Scientist: The target is a polyketide cyclase from Bacteroidota, possibly just one domain of it, and the binder is a 68-residue minibinder.

Target: MNIHSKKIKMIELKFSRNIHKPIEEVWKFVIDDFANGHLWATGTTSCRKGLPHEDFDRVCETETGKLMDTITKEDKKNHLLEFSVKGLPFFVRSAMSSWKLNKISDTQTEIVLGPRIEVKPVIGTLAQIPMKMALKKLYPKLLDDLAIYVETGHPSPRKQKEIDNQ

Starting binder: QEEKELALEMLDELRKLARENGAFSEELEEFIKLAEKMIKSGDPKSFPDVIFLIKQAIELVKDSSDDD

Predicted starting complex, target first:
Amino acid sequence: MNIHSKKIKMIELKFSRNIHKPIEEVWKFVIDDFANGHLWATGTTSCRKGLPHEDFDRVCETETGKLMDTITKEDKKNHLLEFSVKGLPFFVRSAMSSWKLNKISDTQTEIVLGPRIEVKPVIGTLAQIPMKMALKKLYPKLLDDLAIYVETGHPSPRKQKEIDNQ
Amino acid sequence: QEEKELALEMLDELRKLARENGAFSEELEEFIKLAEKMIKSGDPKSFPDVIFLIKQAIELVKDSSDDD
């Protein structure tokens, strides 16, 4: 009987949204604007591309702190982008995210965001509860911000309010 | 000890906020019970981390009634 919590706890969630644009247009945005989240994402105040000598592909200042992302897969055929995330709180052992596009029609795309977060044993069991609550609140808003920006070329009302208060 | 007392006071505050904001859920109840157990019978070295997580939960409950 294993009474010590040796099992690695994993948070795996999926969030989806339809975007009223062709899949190649959405894919181009996802790739070309990878370091431009500060233009559309509420809660992200700055982003930049990693320099050639740095161990990350983008760094963003967010409400939760400085996050550094490294692309681990860019699959143009399947419209799949995966990246690892560093800079999350102490109870996070590792974090990855996937961005998958699915064609609905010639004018509509489904985007699926799949955060995968491994937490440390013991303290991570406690931490995963507020973390899941936070992710379930964050990701639908993030997807709305993304869809509005891709569809219209303008920030969402929520993001525009943030920009106006700067 | 002071950290134990602080953590338990913060859990009482979390319960109060959840009631006031209508934010109780089975998930939040599970969090409170586990945090209490860790504070009452766990390693004191973990108390700062547990306190940090209680603070995060309090912020989430405060934010649950505010959509703008």

What is the site like?

Colleague: It is mostly hydrophobic. A helical stretch of the target presents Ile123, Thr125, Leu126, Ala127, Ile129, Pro130, Met131, Met133 and Ala134, then Lys137 and Lys141. Loops add Pro89, Phe90, Phe91 and Val122. The binder faces it with helices 2 and 3. Every structure and binding effect here is computed, not measured.

Scientist: Binder Gln56, in helix 3, has no steady target contact. Would Gln56Trp outcompete the starting design?

Colleague: Yes, plausibly it would. Tryptophan reaches target Phe91, Pro130, Met131 and Ala134, probably burying a nonpolar patch that glutamine leaves uncovered. This candidate becomes the current lead.

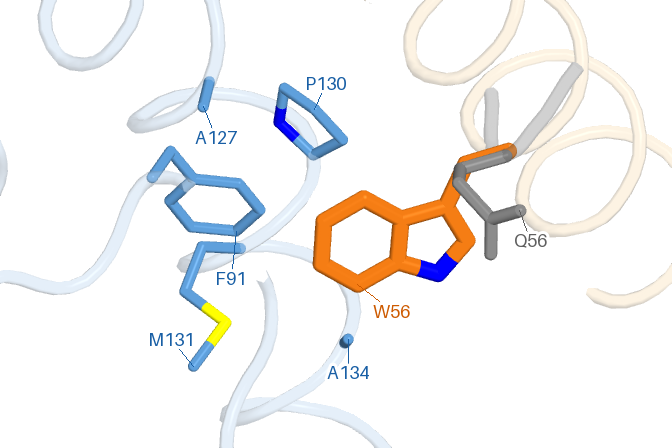
Gln56Trp near target Phe91, Pro130, Met131 and Ala134, with the old side chain gray, the new one orange and target residues blue. The close-ups each come from a single predicted structure, whose polar contacts are dashed; the discussion ignores those that don't recur across predictions.

Scientist: Take Glu27Met, Leu34Tyr, Asp49Ala and Val50Tyr. On the target, Glu27 grazes Ile129, Leu34 meets Thr125 and Leu126, Asp49 meets Phe90 and Ile123, and Val50 meets Leu126. Better or worse than the current lead?

Colleague: Worse; predicted binding drops. Met27 lies against target Ile129, Lys132 and Met133, and Tyr50 adds Ile123, but Ala49 loses Phe90. That loss, or two tyrosines crowding Leu126, might be responsible.

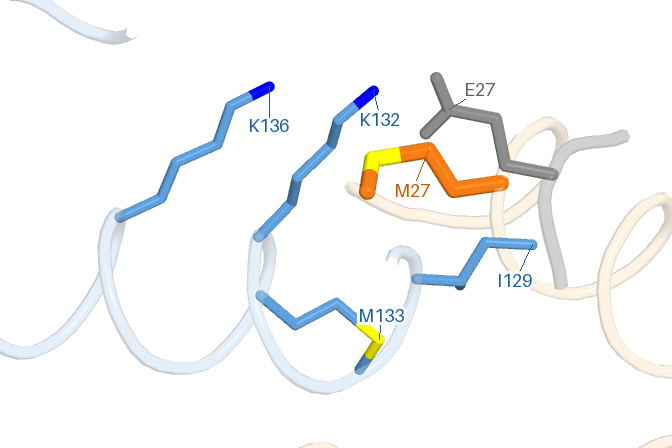
Glu27Met beside target Ile129, Lys132, Met133 and Lys136.

Scientist: Ala35, in binder helix 2, touches target Leu126. How would you classify Ala35Ile?

Colleague: Strongly affinity-reducing, by prediction. Isoleucine still touches Leu126, but binder Val50 loses that residue and Leu34 loses target Thr125. The larger side chain probably wedges the surfaces apart.

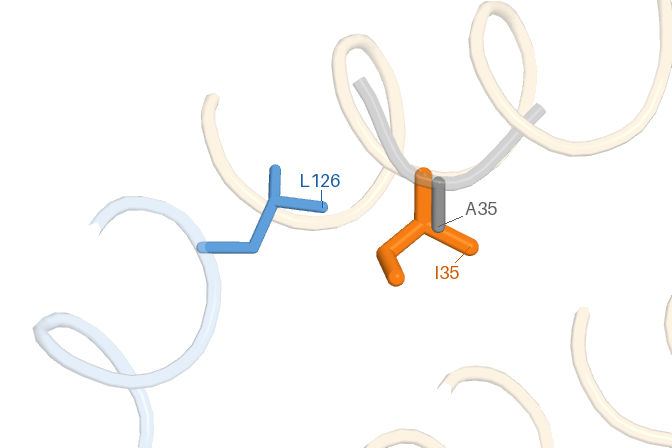
Ala35Ile beside target Leu126.

Scientist: Now Phe52Met, Leu53Gln, Leu60Trp and Ser64Tyr, all in helix 3. Phe52 meets target Phe90; Leu53 sits among Phe91, Ile123, Leu126 and Ala127; Leu60 covers Pro130, Met133 and Ala134; Ser64 brushes Lys137. Would this outcompete the current lead?

Colleague: No, it is expected to lose badly, and no reliable bound arrangement emerges. Polar glutamine in Leu53's greasy surroundings is a suspect, but the substitutions cannot be separated.

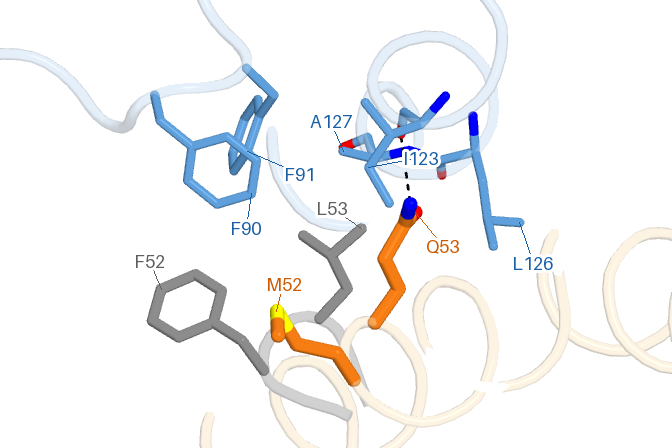
Leu53Gln and Phe52Met with target Phe90, Phe91, Ile123, Leu126 and Ala127.

Scientist: Binder Asp63 has a backbone hydrogen bond with target Lys137. Is Asp63Gln worth ordering?

Colleague: Its predicted binding is about the same, so the current lead stays. Glutamine rests against Lys137 without that bond, suggesting that neither the bond nor the charge matters much.

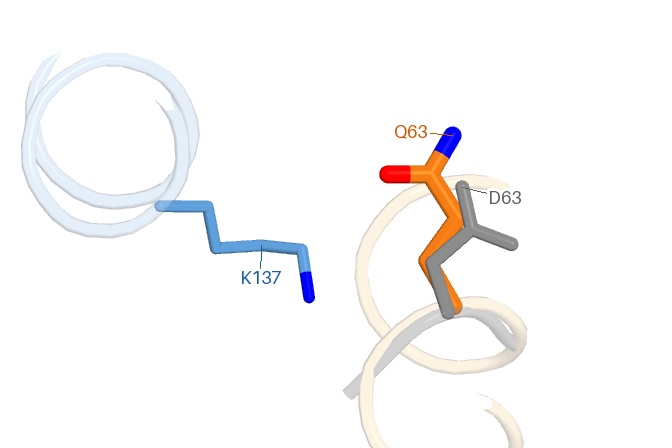
Asp63Gln beside target Lys137.

Scientist: Classify Phe31Gln, Ala35Ser, Phe52Trp and Leu60Phe together. Phe31, in helix 2, covers target Leu126, Ile129 and Pro130. Ala35 touches Leu126, Phe52 touches Phe90, and Leu60 spans Pro130, Met133 and Ala134.

Colleague: Predicted to be severely affinity-reducing. The binder cannot be placed with confidence, so contacts offer no explanation. Making positions 31 and 35 polar may weaken the grip around target Leu126.

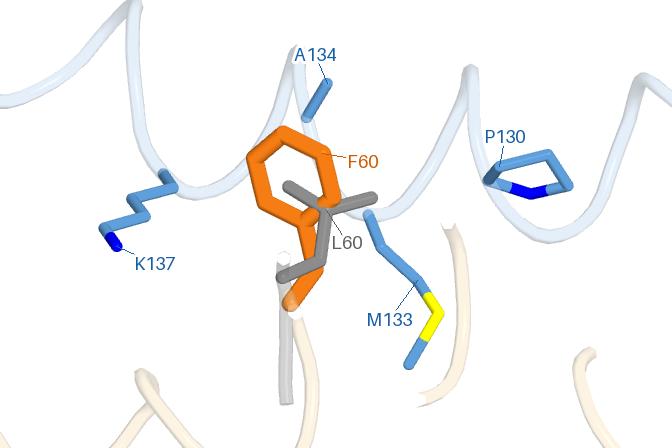
Leu60Phe with target Pro130, Met133, Ala134 and Lys137.

Scientist: What about Glu30Trp, Leu34Tyr, Met38Val and Trp56Gln? Glu30 skims target Ile129, Leu34 meets Thr125 and Leu126, Met38 meets Leu126, and Trp56 covers Phe91, Pro130, Met131 and Ala134. Would it win?

Colleague: No, plausibly it would lose by a wide margin. Trp30 reaches target Ile3, Thr125 and Ile129, but Tyr34 loses Thr125, Val38 has no steady contact, and Gln56 only grazes Pro130. Undoing the earlier tryptophan gain probably explains part of it.

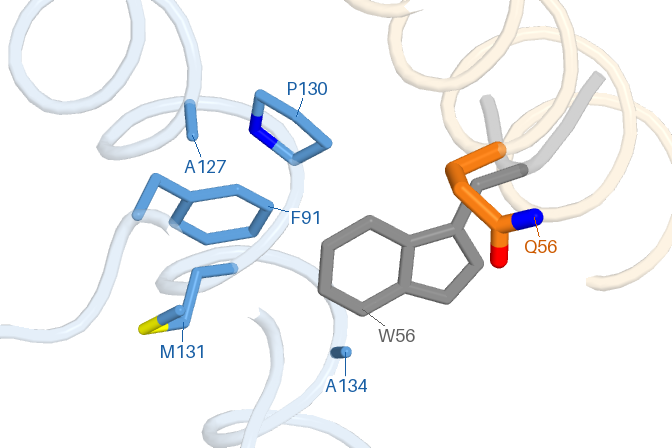
Trp56Gln near target Phe91, Pro130, Met131 and Ala134.

Scientist: Does Phe31Asn alone bind better or worse? It replaces the ring against target Leu126, Ile129 and Pro130.

Colleague: Much worse; predicted binding falls sharply. Asparagine meets target Thr125 and Ile129, and the binder shifts, with Leu34 and Met38 both leaving Leu126. New contacts elsewhere do not compensate. The ring apparently holds helix 2 in place.

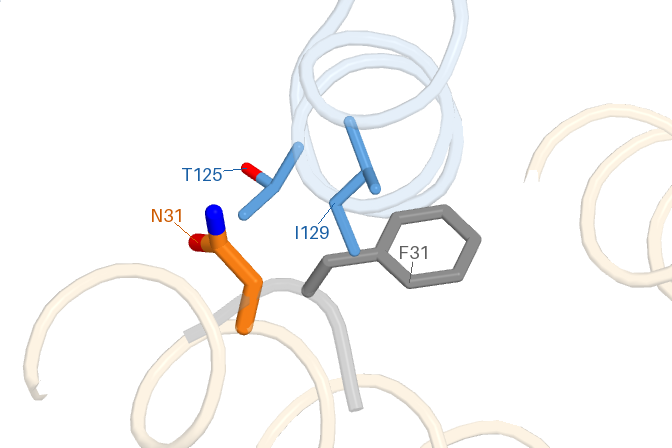
Phe31Asn near target Thr125 and Ile129, with the old binder overlaid on the new pose.

Scientist: Binder Ser64 only brushes target Lys137. Which class is Ser64Asp?

Colleague: Neutral in the prediction. Aspartate forms a salt bridge with Lys137, but charged pairs at an interface's edge often gain little because water competes for them. It is not kept.

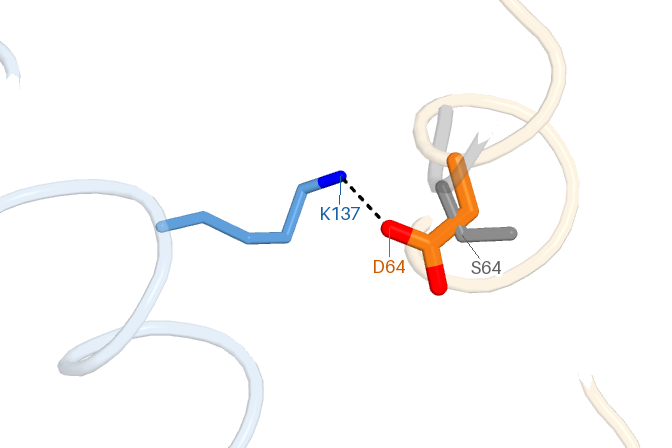
Ser64Asp beside target Lys137.

Scientist: Consider Glu3Leu, Leu34Ile, Met38Leu and Asp63Glu. Glu3, in helix 1, has no steady contact. Leu34 and Met38 flank target Leu126, Leu34 also meets Thr125, and Asp63 bonds with Lys137. Would this beat the current lead?

Colleague: Plausibly not; they look evenly matched. Ile34 and Leu38 keep target Leu126, though Ile34 loses Thr125. Glu63 forms a salt bridge with Lys137, and Leu3 stays clear. Similar aliphatic side chains seem acceptable at 34 and 38.

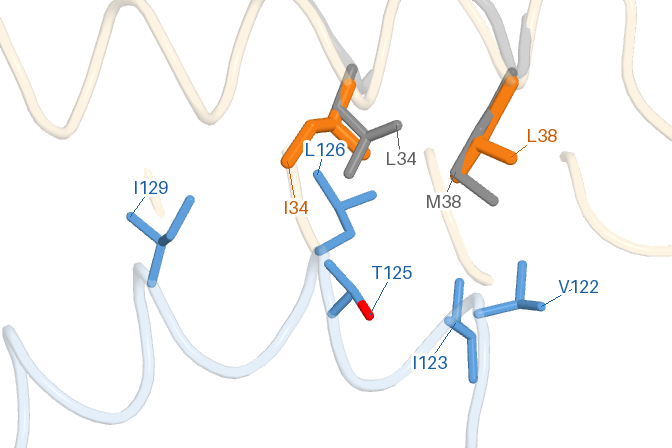
Leu34Ile and Met38Leu near target Val122, Ile123, Thr125 and Leu126.

Scientist: Should I order Lys4Arg, Ser41Val, Asp49Glu and Glu59Arg together? Of the old residues, only Asp49 steadily touches the target, at Phe90 and Ile123.

Colleague: Expected binding is about the same, so the current lead stands. Glu49 keeps both partners and the other three still make no steady contact, which probably explains why little changes.

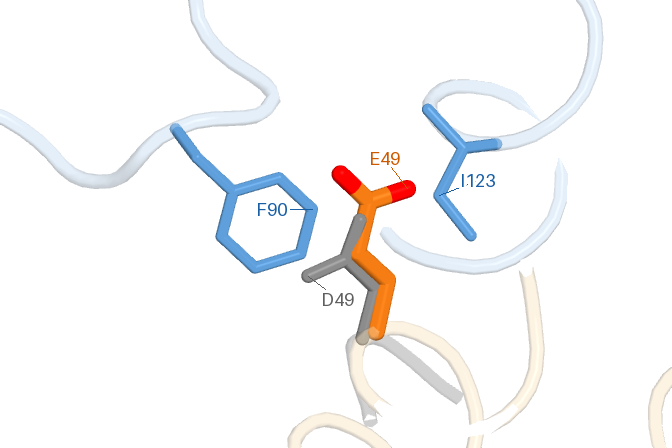
Asp49Glu beside target Phe90 and Ile123.

Scientist: Classify Leu34Asn, Met38Gln, Asp49Leu and Leu53Val. Leu34 and Met38 border target Leu126, Asp49 meets Phe90 and Ile123, and Leu53 contacts Phe91, Ile123, Leu126 and Ala127.

Colleague: Heavily affinity-reducing, as modelled. Asn34 just grazes target Leu126 and Gln38 just grazes Val122. Leu49 keeps its partners, but the shorter Val53 misses Phe91, and binder Phe52 loses Phe90. Thinner hydrophobic cover from both helices is the likely cost.

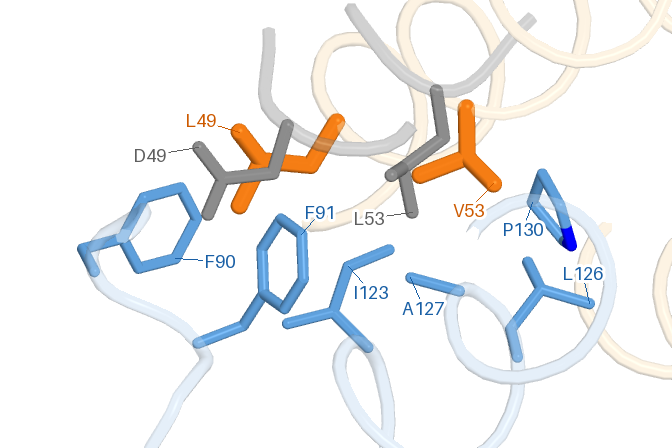
Leu53Val and Asp49Leu with target Phe90, Phe91, Ile123 and Leu126.

Scientist: Would Phe31Trp, Met38Tyr, Phe52Leu and Trp56Val outcompete the current lead? Phe31 and Met38 share target Leu126, Phe52 meets Phe90, and Trp56 spans Phe91, Pro130, Met131 and Ala134.

Colleague: No, it is predicted to fall far behind, with no trustworthy model of the complex. Helix 2 gains bulk while helix 3 loses it, so hydrophobicity without the matching shape may be insufficient.

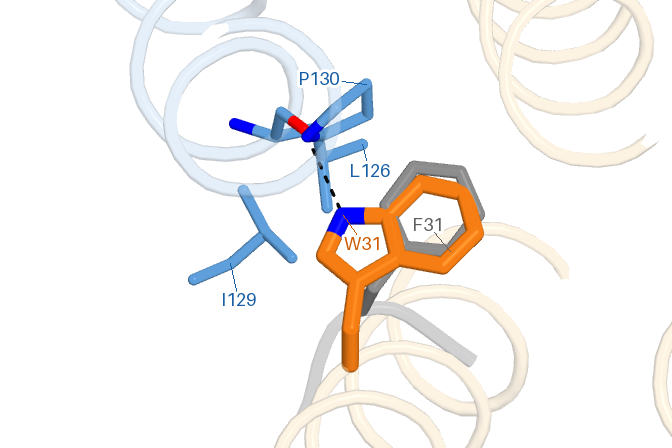
Phe31Trp with target Leu126, Ile129 and Pro130.

Scientist: Leu53Tyr changes only the residue nestled among target Phe91, Ile123, Leu126 and Ala127. Better or worse?

Colleague: Far worse in predicted binding. Tyrosine keeps those partners and adds Phe90, but binder Phe52 loses Phe90 and Leu34 loses Thr125. The pocket seems sized for leucine, with the ring displacing its neighbors.

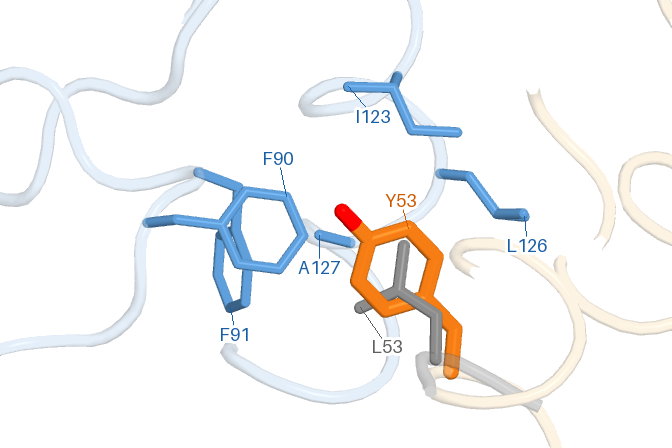
Leu53Tyr among target Phe90, Phe91, Ile123, Leu126 and Ala127.

Scientist: And Asp63Glu alone, where aspartate has the backbone hydrogen bond with target Lys137? Which class?

Colleague: Predicted neutral, and not adopted. Glutamate keeps the bond. As with glutamine, this peripheral position appears to accommodate a longer polar side chain.

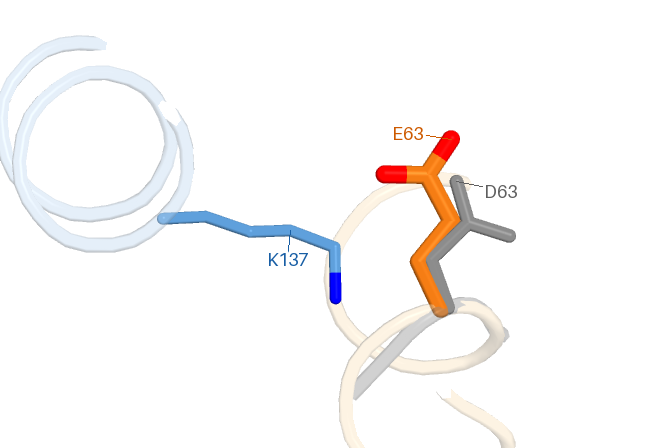
Asp63Glu beside target Lys137.

Scientist: Ala35Tyr replaces the methyl group touching target Leu126. Would it outcompete the current lead?

Colleague: No, plausibly it would lose heavily. Tyrosine touches Leu126 and hydrogen-bonds to its backbone, yet binder Leu34 and Val50 lose the same contacts as with Ala35Ile. A new bond apparently cannot pay for crowding here.

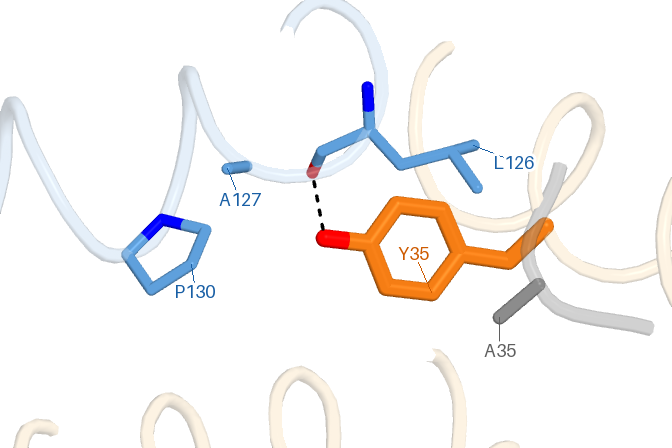
Ala35Tyr near target Leu126, Ala127 and Pro130.

Scientist: Would you order Arg15Glu, Asp49Glu, Trp56Phe and Asp63Glu? Arg15, in helix 1, has no steady contact. Asp49 meets target Phe90 and Ile123, Trp56 covers Phe91, Pro130, Met131 and Ala134, and Asp63 bonds with Lys137.

Colleague: Predicted binding is about level, so the current lead remains. Phe56 keeps target Pro130 and Ala134 but loses Phe91 and Met131. Glu49 holds its contacts, Glu63 skims Lys137, and Glu15 stays away. A smaller aromatic may suffice at 56, at least in this combination.

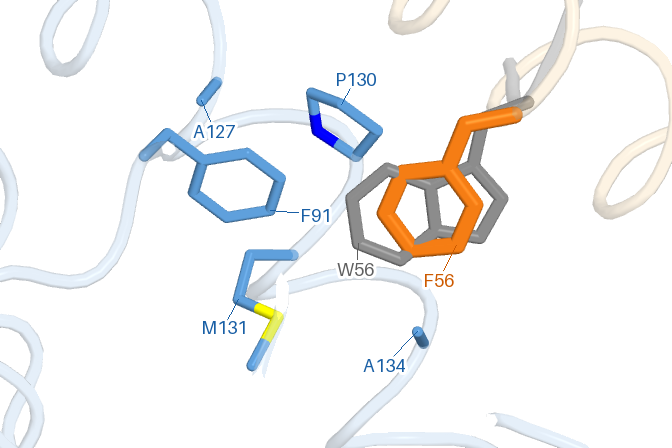
Trp56Phe near target Phe91, Pro130, Met131 and Ala134.

Scientist: Classify Ile32Val, Phe52Trp, Ala57Met and Asp63Glu. Ile32, in helix 2, and Ala57, in helix 3, have no steady contact. Phe52 meets target Phe90, and Asp63 bonds with Lys137.

Colleague: Affinity-enhancing, by prediction, and it becomes the current lead. Trp52 covers target Pro89 as well as Phe90, Met57 reaches Ile129, Pro130 and Met133, and Glu63 forms a salt bridge with Lys137. Val32 stays off the target. Since Asp63Glu alone is neutral, wider nonpolar coverage is the likelier cause, though neither Trp52 nor Met57 is isolated.

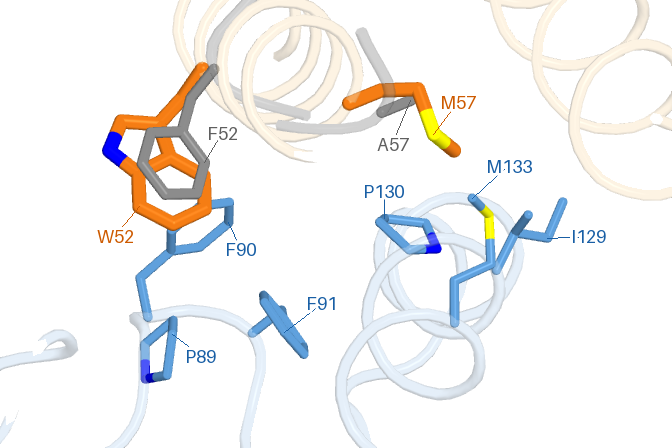
Phe52Trp and Ala57Met with target Pro89, Phe90, Ile129, Pro130 and Met133.

Scientist: Which design is best overall?

Colleague: That one, carrying Ile32Val, Phe52Trp, Gln56Trp, Ala57Met and Asp63Glu. It is predicted to bind far better than the start, with a confidently modelled interface.

Final binder: QEEKELALEMLDELRKLARENGAFSEELEEFVKLAEKMIKSGDPKSFPDVIWLIKWMIELVKESSDDD

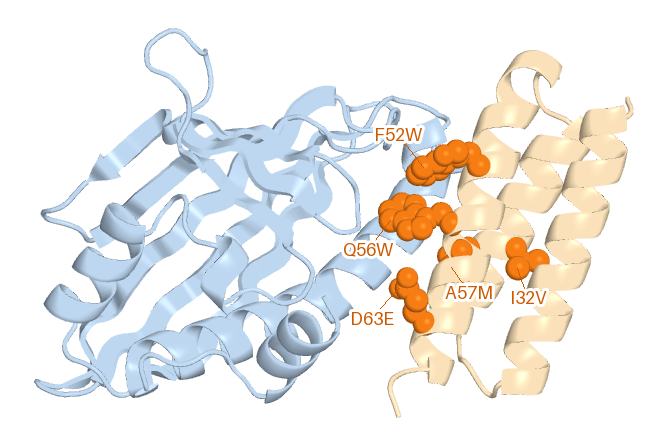
The final complex, with the target pale blue, the binder pale orange and side chains that differ from the start as orange spheres.

Scientist: So what does this target want from a binder?

Colleague: The predictions favor a snug hydrophobic enclosure of target Leu126: binder Phe31, a small alanine at 35, leucine at 53, and aliphatic residues at 34, 38 and 50. They favor extending that surface with an aromatic at 56, where tryptophan has the clearest support, and with Trp52 and Met57 together, reaching toward target Pro89 and Met133. Leu60 stays over target Pro130, Met133 and Ala134, though it is never varied alone.

Binder positions 63 and 64 accept several polar residues, and salt bridges to target Lys137 bring no clear predicted gain by themselves. The predictions argue against bulk at 35, tyrosine at 53 and a small polar residue at 31, and, less directly, against polar residues elsewhere around Leu126. Added contacts look useful where they cover open nonpolar surface without displacing the existing fit.